# Nanobody replacements against a bacterial DUF559 domain-containing protein

Target, a bacterial DUF559 domain-containing protein: MTQLYNKKSEKEKRRKLRQDIVKAEKIIWDKIRNRQIEDCKFRRQYSVDKFVIDFYNPILKLAIEIDGESHFQEGAAEYDRERQSYIESLGIKFIRFTNNDVYNNLGGVLESIAMKVRELRG

Starting nanobody, numbered sequentially along the chain: ELQLVESGGGLVQAGGSLTVSCAASGFHLIFYNTHWSRQAPGKERELVATINVIGSTKYADTVKGRFTISRDNAKNTLYLQMNSLKPEDTAMYYCAREQTKYGDSAYWGQGTQVTVSG

The two are predicted to dock like this:
């Protein structure tokens, strides 16, 4: 009884987390697509080698990522560090936000993106 | 090269105020999550205050209401304004930049010592 209930609870938490990530990405895409931010064109789900970047502008080499809440697991931080270091070695710059940033302060997220675009353009 | 250099520590009497600074070079700190932490002798390092990319701040309960984290984009400098200092605030203070989404931090200096006598 308890074990079955716990498994349903954990499955529901993982499903909601994935749904929250997808919703936050959709909200950002709706606001940055079609050059809406600083006349900058972003592509979504852009592949770099074996990795996928949420939103990417190839002219500025700017990557934007929306992260779910991080929980420490053995090796997860090391993997993310290696992934980011590899992508950055190609001249790609990152700006990262959380789901909660998007939900609680979308205006701040969009302004930060605009500031980064202006900074990269000079 | 990427550097973070803390400064501004010193001896201050209880009830006093002090501002510590962290000058960043090699990157623009406003595009990263950054924080202050501290380590008192014989104790584990503890997170004191954070400021994220969009400017949202968080504080340890032990300093909330007394400390303020801020940054100056023009100087590329992170600050910690410490008011109403207590002897238990005595520690080495470190600034850091997060390296991963899991909160790993870049730590680039020896820190700056704050001593509160009292």
């Amino acid at each position: 009884m308890t074990q079955l209930y716990n498994k349903k609870s954990e499955k529901e938490k993982r499903r909601k987390l994935r749904q929250d990530i997808v919703k936050a990405e959709k909200i950002i895409w709706d606001k940055i697509r079609n050059r809406q931010i600083e006349d900058c064109k972003f592509r979504r789900q852009y592949s770099v080698d074996k990795f996928v970047i949420d939103f990417y502008n190839p002219i500025l080499k700017l990557a934007i990522e929306i992260d779910g809440e991080s929980h420490f697991q053995e090796g997860a931080a090391e993997y993310d560090r290696e992934r980011q270091s590899y992508i950055e070695s190609l001249g790609i710059k990152f700006i990262r936000f959380t789901n909660n940033d998007v939900y609680n302060n979308l205006g701040g997220v969009l302004e930060s993106i605009a500031m980064k675009v202006r900074e990269l353009r000079g | 090269e990427l550097q973070l250099v803390e400064s501004g520590g010193g001896l201050v009497q209880a009830g006093g105020s002090l501002t510590v600074s962290c000058a960043a070079s090699g990157f623009h700190l406003i595009f990263y999550n950054t924080h202050w932490s501290r380590q008192a002798p014989g104790k584990e390092r503890e997170l004191v205050a954070t400021i994220n990319v969009i400017g949202s701040t968080k504080y340890a309960d032990t300093v909330k209401g007394r400390f303020t984290i801020s940054r100056d984009n023009a100087k590329n400098t992170l600050y910690l304004q410490m008011n109403s200092l207590k002897p238990e605030d005595t520690a080495m203070y470190y600034c850091a930049r997060e390296q991963t989404k899991y909160g790993d931090s870049a730590y680039w200096g020896q820190g700056t010592q704050v001593t509160v006598s009292g």

No binder here has been made or tested; all structures and outcomes are computed predictions.

## Step 1: F31M

Problem: Suppose the binder carries F31M in CDR1. Does it become a poorer binder?

Solution: Yes, a far poorer one is predicted. The F31 ring rests against target M115, K116 and E119, whereas the methionine variant cannot be placed reliably. A flexible chain may be a poor substitute for a rigid ring. The starting design remains the incumbent, the best so far.

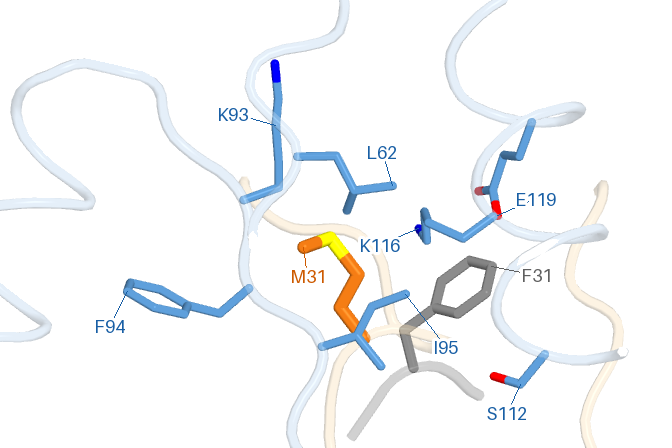
F31M near target I95, K116 and E119, with the old side chain gray, the new one orange and target residues blue. The close-ups each come from a single predicted structure, whose polar contacts are dashed; some don't hold up in repeat predictions, and the text doesn't count them.

## Step 2: F31M and D104N

Problem: Is F31M with D104N in CDR3 a gain-of-affinity pair?

Solution: No, predicted affinity falls steeply. Besides removing the ring, the pair neutralizes binder D104, which forms a salt bridge with target R81. No dependable complex emerges. Since F31M is already damaging alone, the cost of D104N is unknown.

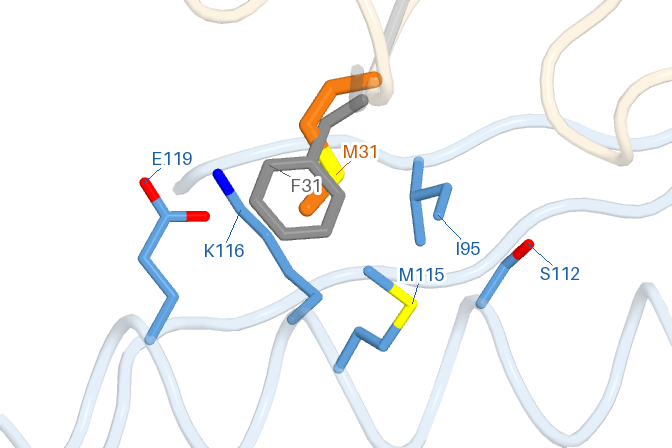
F31M beside target M115, K116 and E119.

## Step 3: F31Y

Problem: Where does the F31Y variant land relative to the incumbent?

Solution: Far below it in predicted binding. Tyrosine keeps the ring that meets target M115, K116 and E119, yet the binder's placement becomes uncertain. The added hydroxyl may lack room or a hydrogen-bond partner.

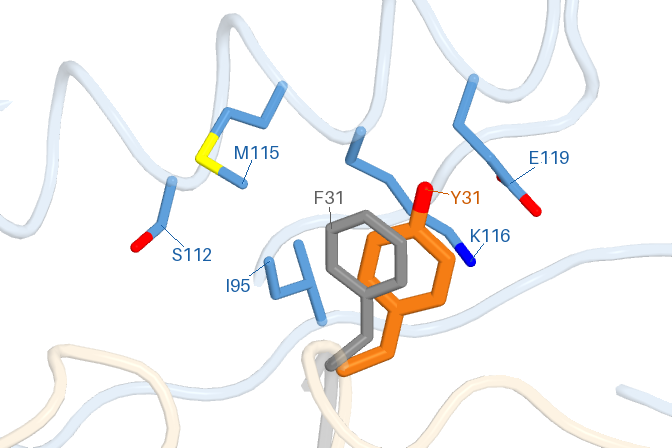
F31Y overlaid on the incumbent's pose, near target M115, K116 and E119.

## Step 4: I54Q and T100K

Problem: What verdict would you give I54Q in CDR2 with T100K in CDR3?

Solution: Unfavourable; predicted binding drops sharply. Binder I54 nestles among target F97, D101, N105, G108 and V109, while binder T100 touches target D80 and R81. The variant has no trustworthy arrangement. Glutamine may be too polar for its patch, and lysine may repel target R81, but their effects cannot be separated.

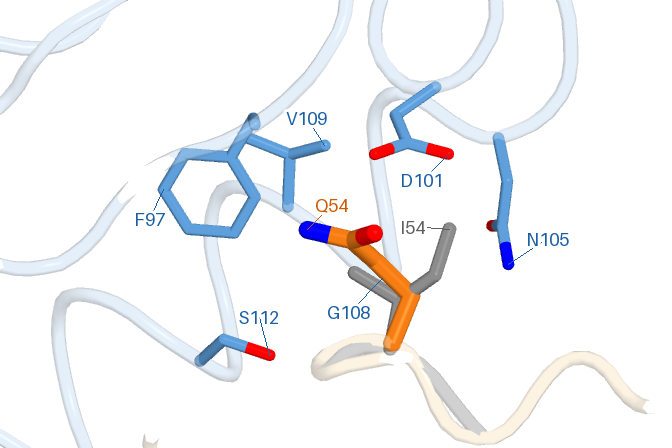
I54Q overlaid on the incumbent's pose, near target F97, G108 and V109.

## Step 5: I30L and D104I

Problem: Would I30L in CDR1, together with D104I, hurt how this binder sticks?

Solution: No, the prediction shows no real effect, so the incumbent stays. Binder I30 only grazes target M115, whereas leucine lies against target M115, K116 and E119, with a backbone hydrogen bond to K116. Binder F31 shifts toward target K93, I95 and L120, and binder H28 loses its hydrogen bond to target E119. D104I gives up the salt bridge to target R81 and merely brushes target A77. Gains and losses may cancel.

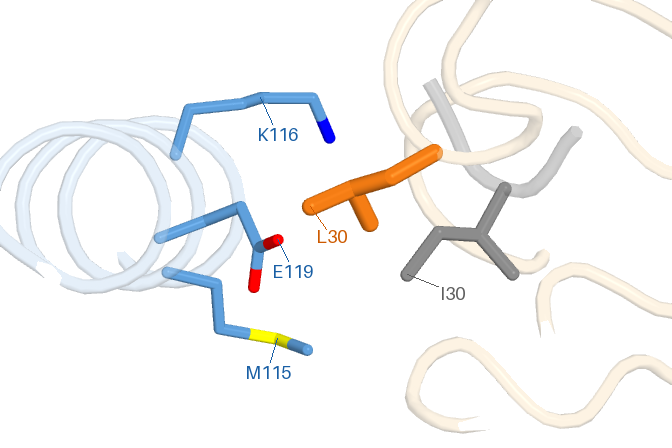
I30L beside target M115, K116 and E119.

## Step 6: I30V

Problem: Suppose I30V is present. Does the nanobody become a poorer binder?

Solution: Yes, a much poorer one by prediction. Valine is one carbon smaller than isoleucine, and the variant finds no convincing position on the target. The faint original contact with target M115 does not explain so large a loss.

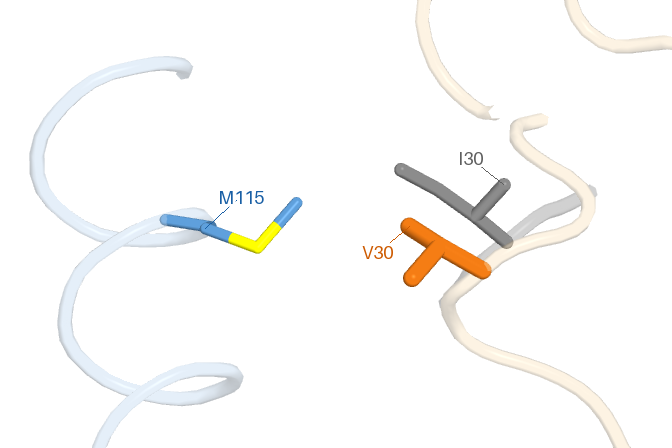
I30V beside target M115.

## Step 7: Y102D

Problem: Is Y102D in CDR3 a gain-of-affinity replacement?

Solution: No, it greatly reduces predicted affinity. Binder Y102 spreads across target S70, A76, A77 and D80, and with aspartate the complex is no longer reliably modelled. Losing a broad ring and bringing negative charge near target D80 are both plausible causes.

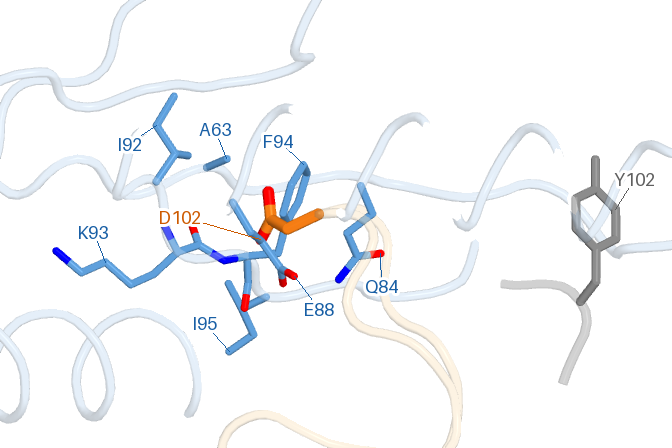
Y102D overlaid on the incumbent's pose, with target Q84, E88, K93 and I95 drawn.

## Step 8: I30W

Problem: Where does the I30W variant land relative to the incumbent?

Solution: Above it in predicted binding, and I30W is carried forward. Where isoleucine just reaches target M115, tryptophan covers M115, K116 and E119 and gains a backbone hydrogen bond to K116. Binder F31 trades target M115 and E119 for K93 and I95, while binder H28 exchanges its hydrogen bond to target E119 for contact with target K93. Fuller coverage of the target helix by the large ring may explain the gain.

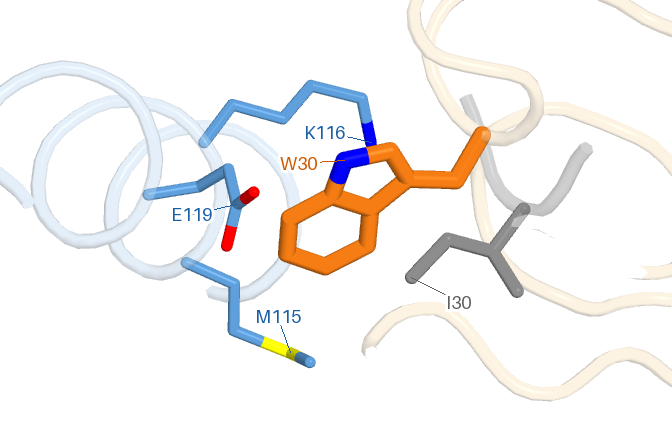
I30W beside target M115, K116 and E119.

## Step 9: W30D and Q99L

Problem: What verdict would you give W30D with Q99L in CDR3?

Solution: Favourable; predicted binding goes up, and both replacements enter the incumbent. Binder D30 keeps the backbone hydrogen bond to target K116 and adds a salt bridge with it, despite sitting near the negative target E119. Binder H28 leaves target K93 and regains its hydrogen bond to E119. Binder L99 still touches target R81 but lacks glutamine's hydrogen bond to target S85. The charge pair may drive the gain, though this step alone cannot assign credit.

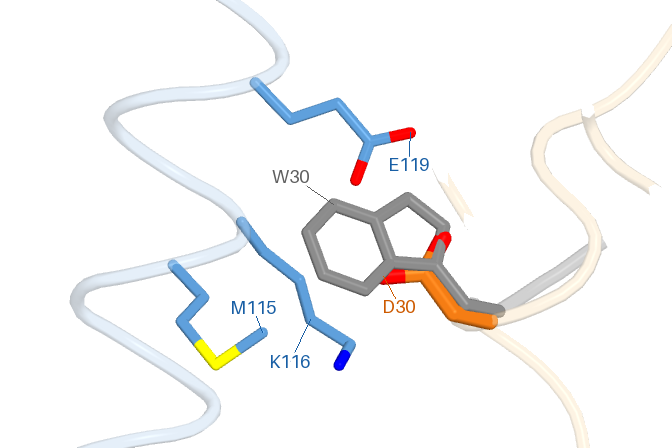
W30D beside target M115, K116 and E119.

## Step 10: D30W

Problem: Would D30W hurt how the binder sticks, with its L99 retained?

Solution: Yes, it is predicted to hurt badly. Tryptophan again covers target M115, K116 and E119 and even hydrogen-bonds to E119, but the salt bridge to K116 disappears, and binder H28 no longer leans on target E119. This comparison isolates binder position 30: in this background, pairing charges appears to be worth more than covering surface.

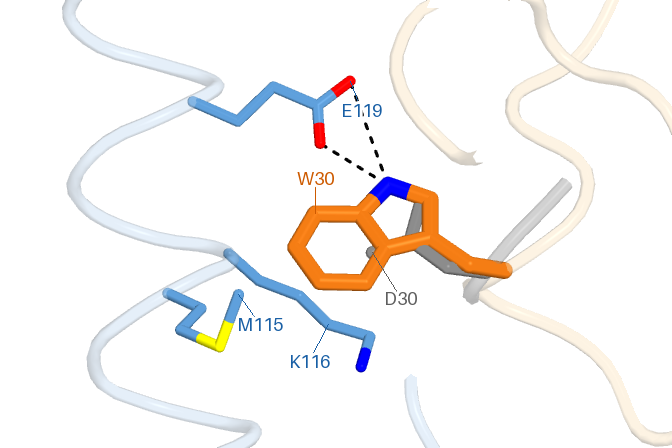
D30W beside target M115, K116 and E119.

## Step 11: F31K and K101Q

Problem: Suppose F31K accompanies K101Q in CDR3. Is the result a poorer binder?

Solution: Yes, a far poorer one is expected. Binder F31 now sits among target K93, I95, K116 and L120, where another lysine would probably be repelled. Binder K101 lies against target D67, D80 and R96, so glutamine removes a charge suited to the acids, though not to the arginine. The variant's placement is uncertain, and either replacement could be responsible.

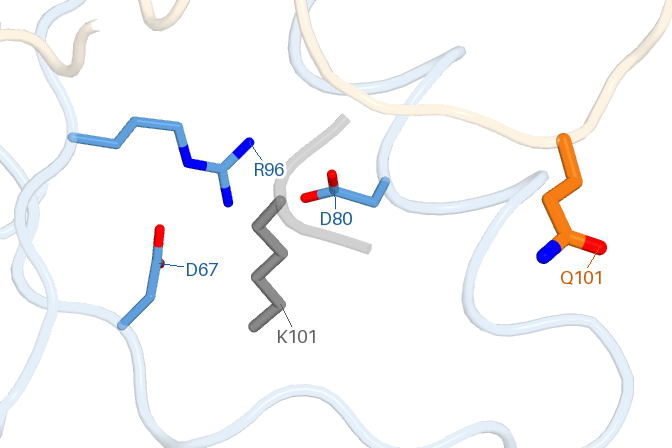
K101Q overlaid on the incumbent's pose, near target D67, D80 and R96.

## Step 12: F31Q

Problem: Is F31Q a gain-of-affinity replacement?

Solution: No, computed affinity is much lower, and no credible complex results. Target I95 and L120, with the hydrocarbon stems of K93 and K116, give the binder's phenylalanine a greasy seat. A polar amide probably suits that seat poorly, even without a charge.

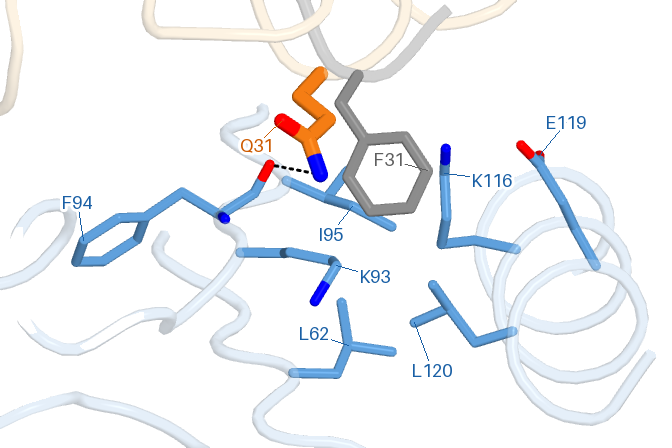
F31Q among target K93, I95, K116 and L120.

## Step 13: D30Y and K101P

Problem: Where does the variant with D30Y and K101P land relative to the incumbent?

Solution: Far below it in modelled binding. Tyrosine touches target K116 and E119 and keeps the backbone hydrogen bond, but cannot form the salt bridge. Proline still meets target D67 and R96 but loses lysine's contact and backbone hydrogen bond with target D80. Binder H28 also lets go of target E119, and binder Y102 of target A76. Both loops lose interactions, so the blame may be shared.

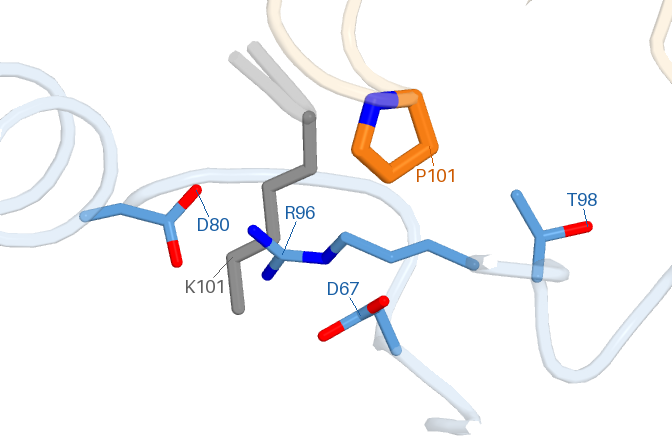
K101P beside target D67, D80 and R96.

## Step 14: F31M

Problem: What verdict would you give F31M now that the binder carries D30 and L99?

Solution: Unfavourable; predicted binding again goes far down. The ring's partners are now target K93, I95, K116 and L120, yet methionine leaves the complex as uncertain as in step 1. In both settings, hydrophobicity without phenylalanine's shape seems insufficient.

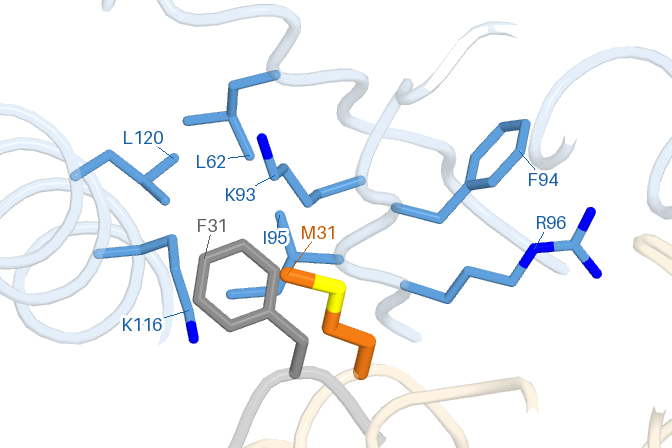
F31M among target K93, I95, K116 and L120.

## Step 15: H28N

Problem: Would H28N in CDR1 hurt how this binder sticks?

Solution: No, it is expected to make little difference, and the incumbent keeps H28. Histidine both rests against target E119 and hydrogen-bonds to it, while asparagine retains only the bond. The ring's extra contact therefore seems dispensable.

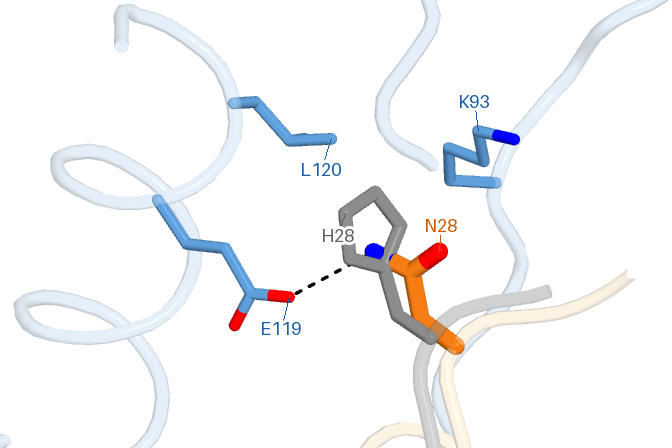
H28N near target K93, E119 and L120.

## Step 16: D30Y and K101T

Problem: Suppose D30Y and K101T are both present. Does the nanobody become a poorer binder?

Solution: Yes, far poorer in the prediction. Tyrosine removes the charge that pairs with target K116, and the short, neutral threonine probably cannot match lysine's reach along target D67 and D80. With no reliable structure for the variant, neither explanation can be singled out.

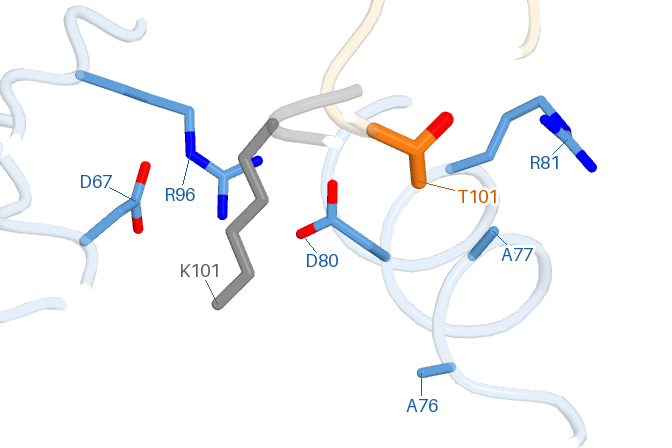
K101T overlaid on the incumbent's pose, near target D67, D80 and R96.

## Step 17: D30R and K101D

Problem: Is D30R with K101D a gain-of-affinity pair?

Solution: No, predicted affinity drops heavily. Both charges are reversed: in the incumbent's arrangement, arginine would face target K116, and aspartate would face target D67 and D80. Repulsion at either site is a reasonable inference, although the variant's own contacts cannot be established.

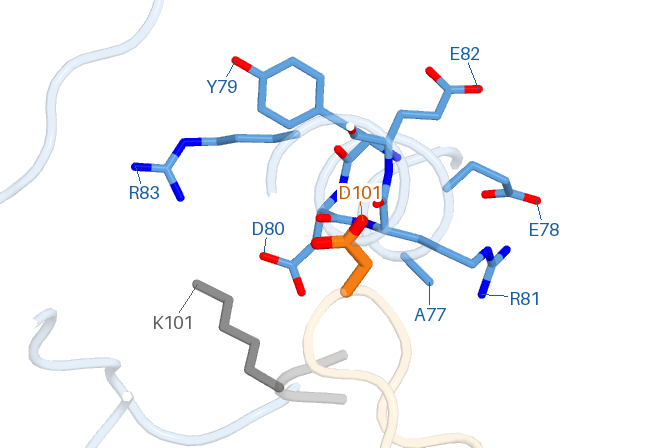
K101D overlaid on the incumbent's pose, with target A77, D80 and R81 drawn.

## Step 18: I54N and K101H

Problem: Where does the variant with I54N and K101H land relative to the incumbent?

Solution: Far below it in predicted binding, with no well-defined fit. Asparagine puts a polar group where isoleucine meets target F97, D101, G108 and V109. Histidine, shorter than lysine and mostly neutral, may serve target D67 and D80 less well. As in step 4, the effect of binder position 54 is not isolated.

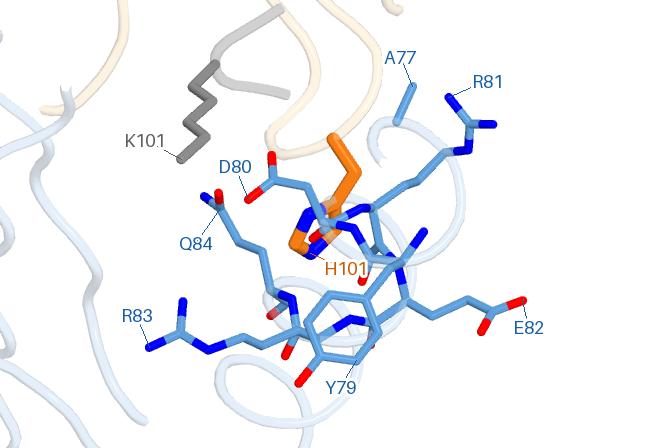
K101H overlaid on the incumbent's pose, with target D80, R81 and Q84 drawn.

## Step 19: L99Q and T100S

Problem: What verdict would you give L99Q with T100S in CDR3?

Solution: Favourable; predicted binding rises, and both replacements are kept. Where leucine touches only target R81, glutamine also meets target Q84 and hydrogen-bonds to S85 and E88. Serine contacts target D80 as well as R81, the sole partner of the threonine it replaces. Binder R97 gains a salt bridge with target E88, and the charge of binder K101 no longer lies close to target R96. The pair seems to fit this polar helix better, though neither replacement is tried alone here.

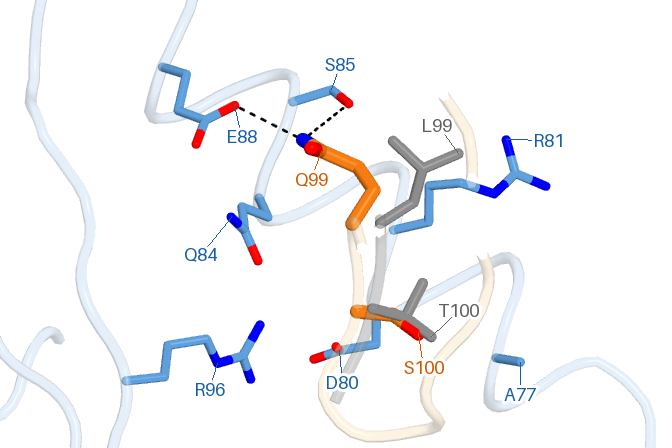
L99Q and T100S beside target D80, R81, Q84, S85 and E88.

## The resulting design

The best design overall comes from step 19, with predicted binding far better than that of the start. Because binder position 99 returns to glutamine, the net replacements are I30D and T100S.

Final nanobody: ELQLVESGGGLVQAGGSLTVSCAASGFHLDFYNTHWSRQAPGKERELVATINVIGSTKYADTVKGRFTISRDNAKNTLYLQMNSLKPEDTAMYYCAREQSKYGDSAYWGQGTQVTVSG

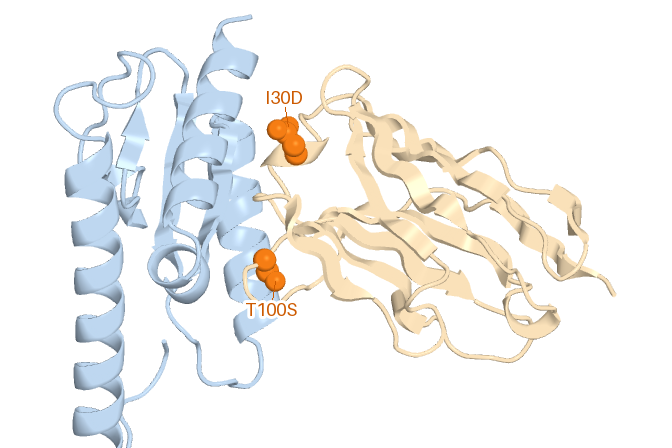
The whole final complex, with the target pale blue, the binder pale orange and the side chains that differ from the start as orange spheres.

## What this target wants from a binder

In CDR1, the predictions favour phenylalanine at binder position 31, seated among target K93, I95, K116 and L120, and aspartate at binder position 30, paired with target K116. Binder position 28 accepts histidine or asparagine, either of which hydrogen-bonds to target E119.

In CDR2, the modelled interface places hydrophobic binder V53 and I54 against target F97. The case for keeping them is less direct, since V53 is never varied and I54 changes only alongside other replacements.

In CDR3, the predictions favour glutamine at 99 together with serine at 100, along the target helix from D80 to E88, and tyrosine at 102, across target S70, A76, A77 and D80. Binder K101 appears suited to target D67 and D80, though it too is only replaced in pairs. Binder R97 and D104 add salt bridges to target E88 and R81 respectively; the latter bridge can be lost without a net predicted penalty when I30L accompanies D104I.

The predictions argue against methionine, tyrosine or glutamine at binder position 31, valine or a return to tryptophan at 30, and aspartate at 102. More tentatively, they disfavour polar residues at 54, loss of the lysine at 101 and charge reversals. Overall they favour closely fitted hydrophobic side chains flanked by complementary charges and hydrogen bonds.